The site on holo-[acyl-carrier-protein] synthase poses a mixed chemical problem. Its helices offer leucines and aromatic rings to bury, but these lie among arginines and lysines whose charges need water or a partner. Nearby, a loop exposes backbone groups for hydrogen bonding. The binder that has to satisfy all of this is an antibody Fv.

Target: MILGIGVDLVEVARLGRALDRFGEKLLSRLFHGSEAAHCGNRRDRAECLAGIFAAKEAFLKALGTGLAQGVKWLDMEVIWNKDNSPHLRVGGRAREIMTGLGAGDSLVSISHDGGFALAMVLLQSRQERGPAHGKSPEARSPGLFTTGG

Starting design: VH: DVQLQESGPSLVKPSQTLSLTCSVTGDILFSLFESWIRKFPGNRLEYMGFVNFLGKTDYNPSLKSRISITRDTSKNQYYLDLNSVTTEDTATYYCANLEEGYWGQGTLVTVSA VL: DIVLTQSPATLSVTPGNSVSLSCRASQSIMDALHWYQQKSHESPRLLIKYTKMLQSGIPSRFSGSGSGTDFTLSINSVETEDFGMYFCQQWYQWPLTFGGGTKLEIK

Backbone model:
Amino acid sequence: MILGIGVDLVEVARLGRALDRFGEKLLSRLFHGSEAAHCGNRRDRAECLAGIFAAKEAFLKALGTGLAQGVKWLDMEVIWNKDNSPHLRVGGRAREIMTGLGAGDSLVSISHDGGFALAMVLLQSRQERGPAHGKSPEARSPGLFTTGG
Amino acid sequence: DVQLQESGPSLVKPSQTLSLTCSVTGDILFSLFESWIRKFPGNRLEYMGFVNFLGKTDYNPSLKSRISITRDTSKNQYYLDLNSVTTEDTATYYCANLEEGYWGQGTLVTVSA
Amino acid sequence: DIVLTQSPATLSVTPGNSVSLSCRASQSIMDALHWYQQKSHESPRLLIKYTKMLQSGIPSRFSGSGSGTDFTLSINSVETEDFGMYFCQQWYQWPLTFGGGTKLEIK
């Protein structure tokens, strides 16, 4: 069951100007070291960080709280799989709220075009059924989302 | 230390737009919740909305489409426009960084014919 | 919107005595309640975040407790500079909302 959906657009140039102005204060407030490191070696650092920020904003919209209830930016971390697909790791208060809603892992997609970064996040209810239906877990978990715990 | 200061007219006529400026001075403040709050006669506080460092906004539904909050980062300022005011909009208006709990001194705006 | 009801509306106290101010939410807000002080002709001053996180520069005679729907601000041994208005504010759900306030005055 879909518990929430969020989408966000971030203008890369605006994030770039904020990075120029605030530097490490912005990076340390909004991004994990792993996220900054992933983007810091790329030709278009601002575009990379804008995608991550959009993913976090989209997650907050899907969660329905924004930064209310003690949710912090650093509760959210974008992790990159070997195929460079994004995965959203959630801790702290944000994870407590997800657990309270009955949500499992979130799904995230990020795209860039025309000076903007776009991200979409889906929250799905936790998958608690076993293999009682005679199918393997891999056959029941299509490539867009894996059940985890 | 950071300081916030509201400025703008103290008297506005009904049906006009109330426009206020928040100026931020002192330590350069990175803020996610550059906000406007108002206090009515009788001490009732109302959250009006915020703008973040990228210009994204959130508004109290009670103000519907009458409110606009914008910013100019190069001037360390952000702005409130409240359209189509009535005498019920008479209040003391505060700008605030809600995340850190810093508030301006407040400015009384009276809406009167 | 989440309604915050503060009681009493006015509380008279002799300096040196201790007081407790109540804030009740119309639904559970977990621990997402902040406390502000506002003295006459001053801006609000954040005292406590998330029920009990005392802010920097706030005297230790202030403390907060509660959860869910019932919250308390306690002031041990009230001092003359403590008189003024006290507001609770929830950060659980948008839009953010404030209580109606409790006036703390000299007895």

The structures and binding changes described here are a computational model's predictions, not observations. Numbering is sequential along each chain. Binder residues carry VH or VL, and residues without a chain label belong to the target.

At the start, CDR-H1 and CDR-H2 cover the helical patch around Leu15, Phe22, Leu26, Leu30 and Phe53, while VL meets the loop from Thr65 to Gly70.

## Trial 1: CDR-H1 and CDR-H2

With VH Ile28Thr and VH Lys56Leu, the Fv is predicted to associate less readily than the starting design. VH Lys56 makes a salt bridge with Asp8 and a hydrogen bond to the Leu9 backbone. Leucine can do neither and only grazes Arg14. VH Thr28 brushes Phe22, where isoleucine has no steady contact. The lost polar bonds are the likelier cost, though the mutations are not separated.

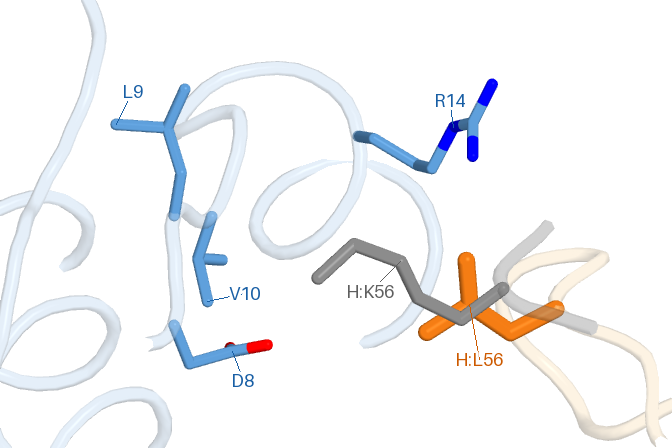
VH Lys56Leu beside Asp8, Leu9, Val10 and Arg14, with the old side chain gray, the new one orange and target residues blue. These views use one predicted model apiece and draw its polar contacts as dashes; the text goes by what most predictions agree on, which may be fewer bonds.

## Trial 2: CDR-L2 and CDR-L3

After VL Tyr50Asn and VL Tyr92Lys, predicted binding is reduced. VL Tyr50 lies against Gln69 and Gly70 and hydrogen-bonds to the Gly70 backbone, whereas the shorter asparagine scarcely reaches Gly70. VL Lys92 still leans on Gln69 but loses the backbone hydrogen bond. The pose shifts, suggesting that one or both rings help seat the Fv.

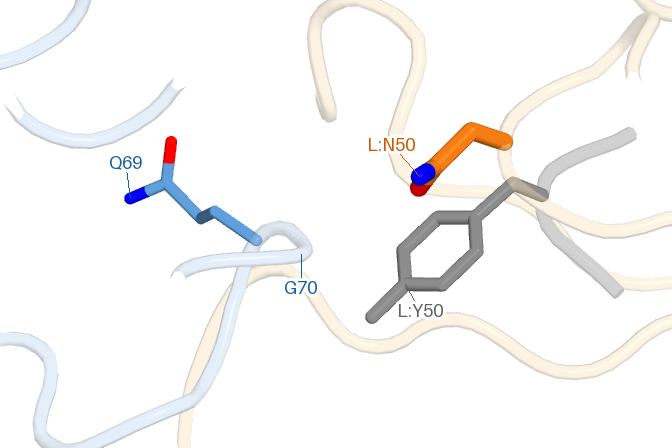
VL Tyr50Asn with Gln69 and Gly70.

## Trial 3: CDR-H2

The VH Leu54Phe variant has a looser modelled hold on the target. Phenylalanine keeps leucine's backbone hydrogen bond to Arg14 and its packing against Arg14, Leu15 and Phe53. Elsewhere, however, VH Phe53 leaves Leu15, and CDR-H1 loses packing on Arg29 and Leu30. The rigid ring may fit only by displacing its neighbours.

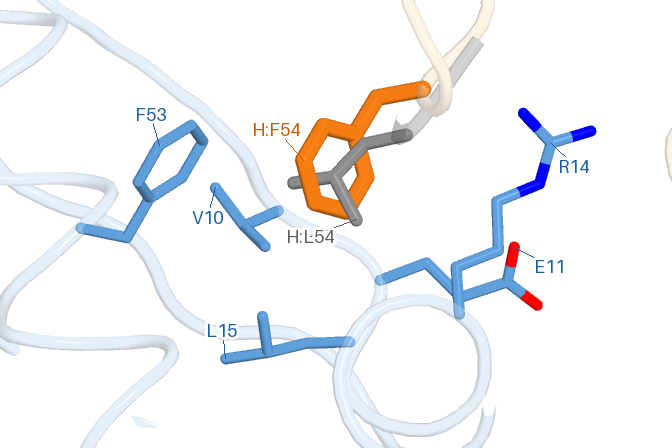
VH Leu54Phe among Val10, Glu11, Arg14, Leu15 and Phe53.

## Trial 4: CDR-H1 and CDR-H2

The variant with VH Leu29Met and VH Asn52Phe is expected to gain affinity. VH Leu29 only skims Phe22, while the longer methionine settles against Phe22, Lys25 and Leu26. VH Asn52 hardly meets Glu57, while phenylalanine reaches Phe53 and Trp73. VH Lys56 also gains a salt bridge to Glu57, although VH Phe30 lets go of Arg29. Added nonpolar burial plausibly explains the gain, and both mutations are carried forward.

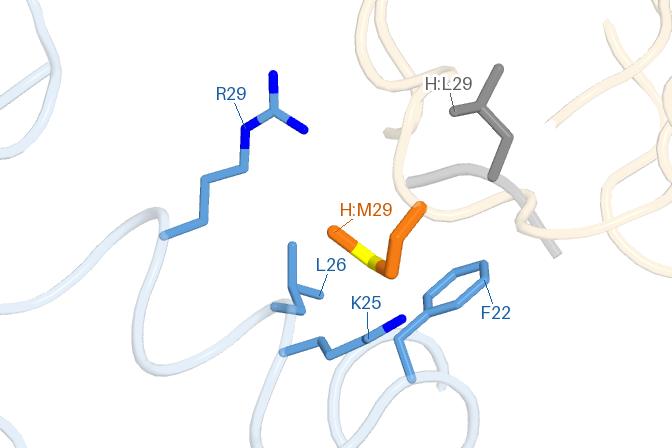
VH Leu29Met with Phe22, Lys25, Leu26 and Arg29.

## Trial 5: CDR-H1 and CDR-L1

Combining VH Ile28Pro with VL Ala32Phe gives a variant predicted to associate less readily than the best design so far. Proline keeps the contact that VH Ile28 now makes with Phe22. VL Phe32 extends to Gln69, Gly70 and Arg93, where alanine only grazes Gln69. But the pose shifts, VL Asp31 loses its salt bridge to Arg93, and VL Tyr50 comes off Gln69. The new ring may crowd out useful contacts, or proline may strain its loop.

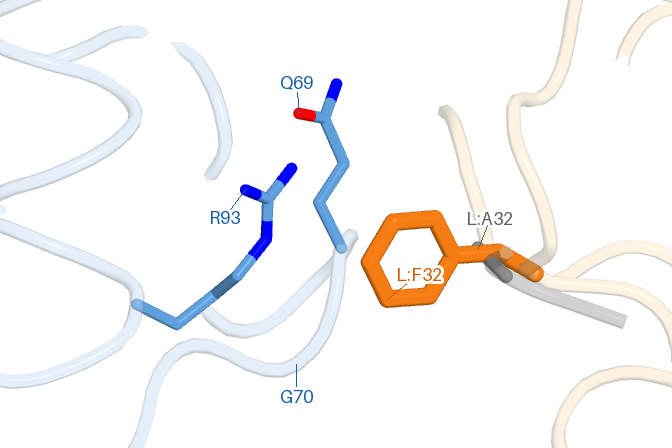
VL Ala32Phe with Gln69, Gly70 and Arg93.

## Trial 6: CDR-L3

With VL Trp94Tyr, computed binding improves. In the best design so far, the tryptophan makes only glancing contact with Thr65 and Ala68. Tyrosine rests properly on Ala68, so the smaller ring seems to suit this loop better. The mutation is kept.

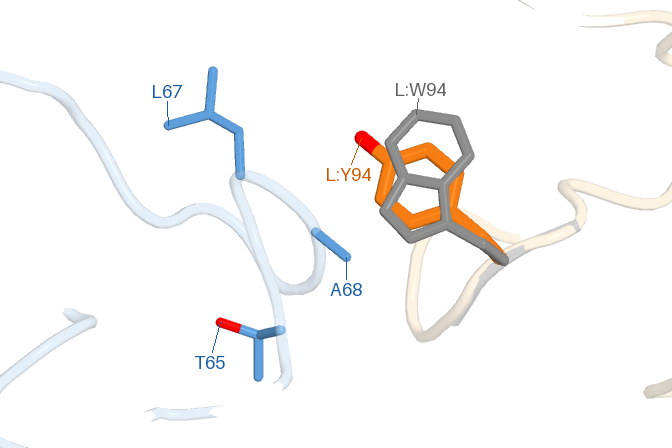
VL Trp94Tyr with Thr65, Leu67 and Ala68.

## Trial 7: CDR-H1 and CDR-H2

With VH Leu32Pro and VH Phe52Tyr, the modelled hold is about the same as that of the best design so far. VH position 32 trades Phe22 and Leu26 for Arg29, Leu30 and Trp73, and VH position 52 trades Phe53 and Trp73 for Glu57. VH Phe30 takes over contacts with Phe22 and Lys25 that VH Met29 gives up. The exchanges apparently balance, and neither mutation is kept.

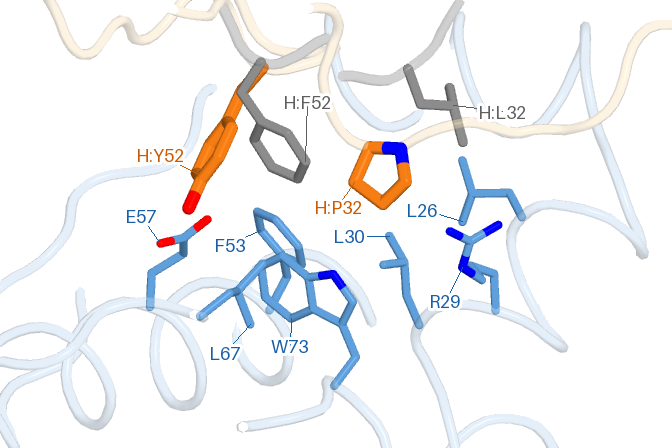
VH Phe52Tyr and VH Leu32Pro with Leu26, Arg29, Leu30, Phe53, Glu57, Leu67 and Trp73.

## Trial 8: CDR-H2

The VH Phe52Ile variant is expected to keep roughly the same affinity. Isoleucine gives up Phe53 and Trp73 and just brushes Glu57. However, VH Phe33 picks up Trp73 and Arg29, and VH Phe53 meets the target's Phe53. Neighbouring rings appear to cover for the missing one. The design retains VH Phe52.

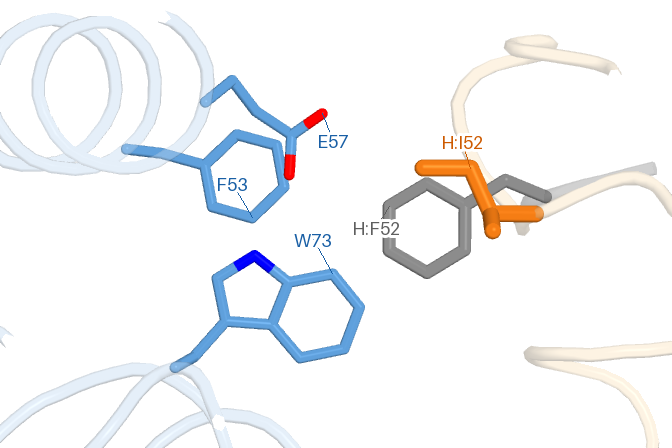
VH Phe52Ile with Phe53, Glu57 and Trp73.

## Trial 9: CDR-L3

The variant with VL Tyr92Lys and VL Tyr94Leu is predicted to associate far less readily than the best design so far. VL Lys92 keeps the backbone hydrogen bond to Gln69 but not tyrosine's packing, and VL Leu94 loses Ala68 without finding another partner. Removing both rings probably leaves too little surface against the target loop.

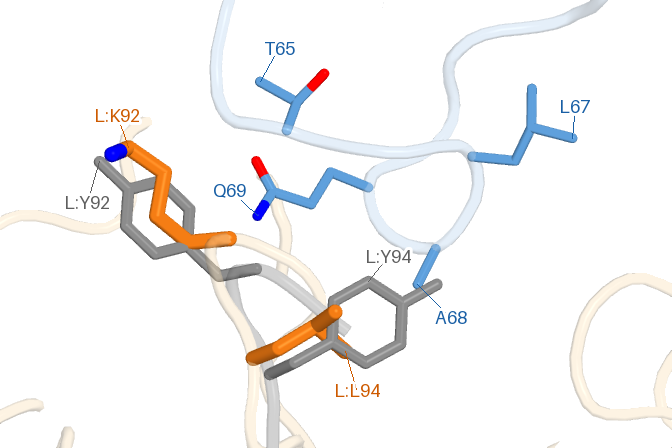
VL Tyr92Lys and VL Tyr94Leu with Thr65, Leu67, Ala68 and Gln69.

## Trial 10: CDR-H3 and CDR-L1

After VH Glu100Asp and VL Asp31Arg, predicted binding falls. VH Asp100 preserves glutamate's salt bridge to Arg29. VL Arg31 loses aspartate's bridge to Arg93 and makes no lasting contact. The charge reversal is the natural suspect, since it replaces an arginine's partner with another positive charge.

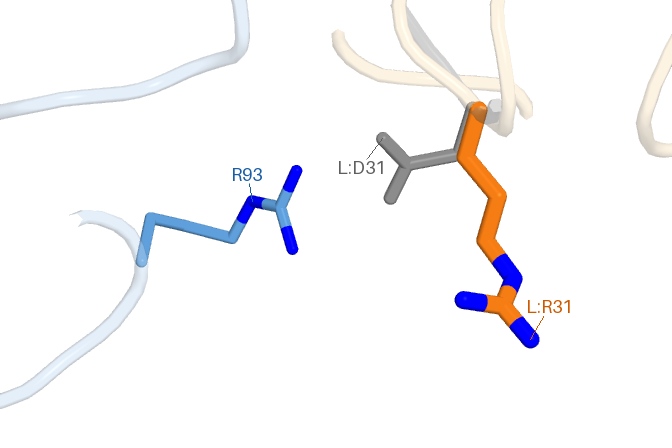
VL Asp31Arg with Arg93.

## Trial 11: CDR-H1 and CDR-L2

With VH Ile28Ser and VL Tyr50Thr, the computed hold is looser. Serine loses isoleucine's contact with Phe22. Threonine loses tyrosine's packing on Gln69 and Gly70 and its hydrogen bond, and only skims Arg93. The pose moves, and the salt bridge from VH Asp27 to Lys25 breaks. Both side chains may be too small to reach the old partners.

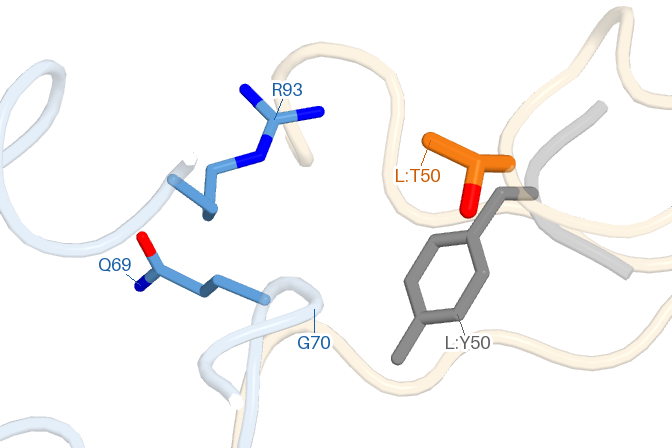
VL Tyr50Thr with Gln69, Gly70 and Arg93.

## Trial 12: CDR-H1 and CDR-H2

The variant with VH Glu34Ile and VH Leu54Met is expected to gain affinity. Neither residue at VH position 34 steadily contacts the target. Methionine keeps leucine's backbone hydrogen bond to Arg14 and its packing on Arg14, Leu15 and Phe53, while VH Phe53 replaces VH Phe52 against the target's Phe53. These contacts do not explain the gain. A flexible methionine may fit better, or losing the glutamate may help indirectly. Both mutations are carried forward.

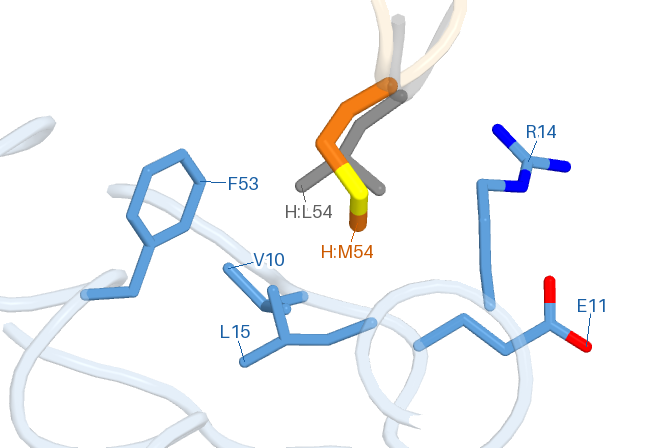
VH Leu54Met among Val10, Glu11, Arg14, Leu15 and Phe53.

## Trial 13: CDR-L3

The VL Tyr94Ile variant is predicted to associate less readily than the best design so far. Tyrosine now touches Thr65 and Ala68 only lightly, but isoleucine has no steady contact at all, and VH Met29 also leaves Arg29. As with leucine earlier, a branched aliphatic side chain seems to lack the ring's reach.

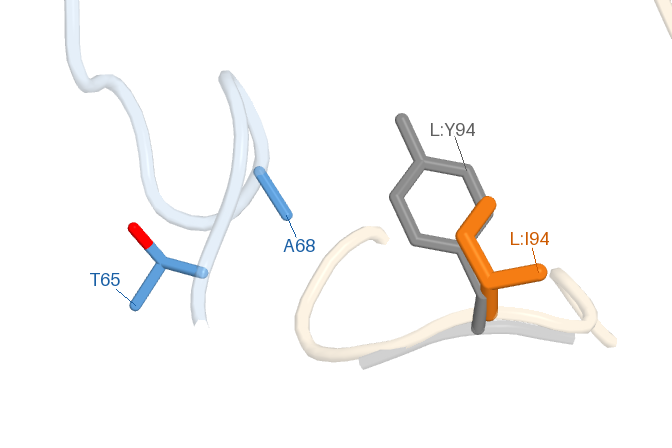
VL Tyr94Ile with Thr65 and Ala68.

## Trial 14: CDR-H3

With VH Glu100Asp alone, modelled binding is essentially unchanged. The salt bridge to Arg29 fades to a slight touch, while VH Phe52 regains Phe53. Either acid seems tolerable, which supports blaming VL Asp31Arg in trial 10, although the background differs. Glutamate stays.

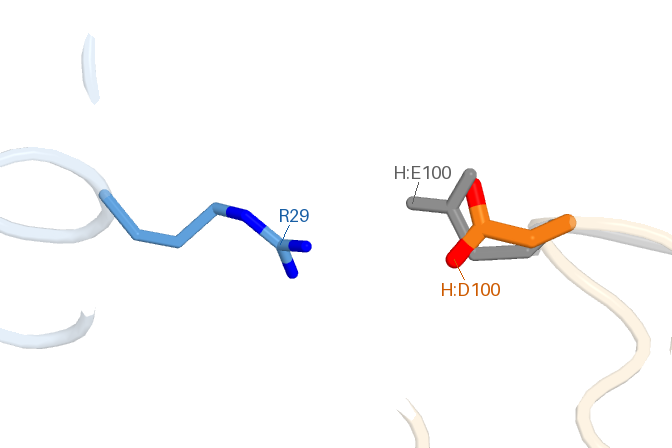
VH Glu100Asp with Arg29.

## Trial 15: CDR-L3

The VL Trp91Val variant has a looser predicted hold than the best design so far. Valine keeps the backbone-to-backbone hydrogen bond with Gln69 but loses tryptophan's packing on Ala68. That bond evidently does not replace the broad face of the indole.

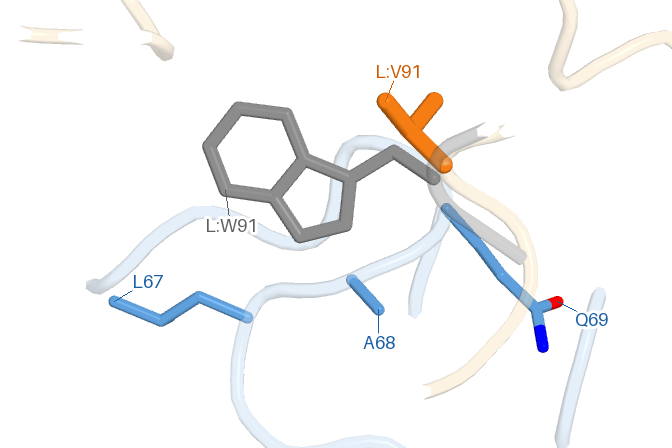
VL Trp91Val with Leu67, Ala68 and Gln69.

## The resulting design

The best design overall comes from trial 12 and carries VH Leu29Met, VH Glu34Ile, VH Asn52Phe, VH Leu54Met and VL Trp94Tyr. It is predicted to bind far better than the start, with a confidently modelled interface.

Final design: VH: DVQLQESGPSLVKPSQTLSLTCSVTGDIMFSLFISWIRKFPGNRLEYMGFVFFMGKTDYNPSLKSRISITRDTSKNQYYLDLNSVTTEDTATYYCANLEEGYWGQGTLVTVSA VL: DIVLTQSPATLSVTPGNSVSLSCRASQSIMDALHWYQQKSHESPRLLIKYTKMLQSGIPSRFSGSGSGTDFTLSINSVETEDFGMYFCQQWYQYPLTFGGGTKLEIK

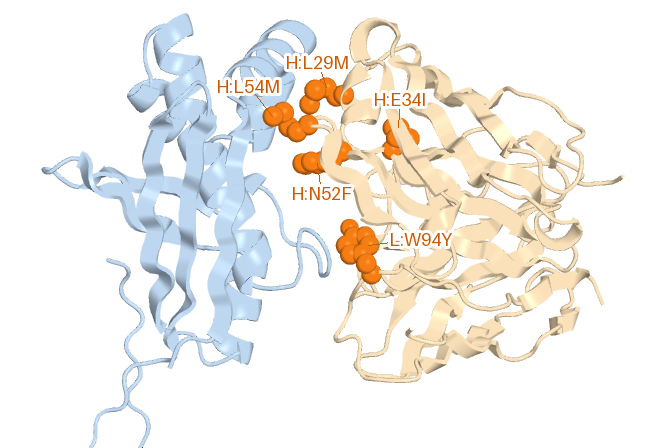
The whole final complex, with the target pale blue, the binder pale orange and side chains that differ from the start as orange spheres.

## What the target wants

On the helices, the predictions favor nonpolar side chains. VH Ile28, VH Met29 and VH Leu32 cover Phe22, VH Phe53 covers Ala18, Leu26, Leu30 and Phe53, and VH Met54 lies against Arg14 and Leu15. Both methionines arrive with other mutations, so their individual contributions are unknown. VH position 52 accepts phenylalanine or isoleucine.

On the target loop, the predictions favor aromatic rings: VL Tyr50, VL Trp91 and VL Tyr92 combine packing with hydrogen bonds to Gln69 or Gly70, and VL position 94 does best with tyrosine. Around the site they favor acids facing the basic residues, with VH Asp27 at Lys25, VH Glu100 at Arg29 and VL Asp31 at Arg93.

They argue against small or aliphatic replacements for those VL rings, phenylalanine at VH position 54 and, probably, a positive charge at VL position 31. Like charges remain close where VH Lys56 meets Lys61 and VH Arg71 meets Arg14, and whether relieving them would help the final design is untested.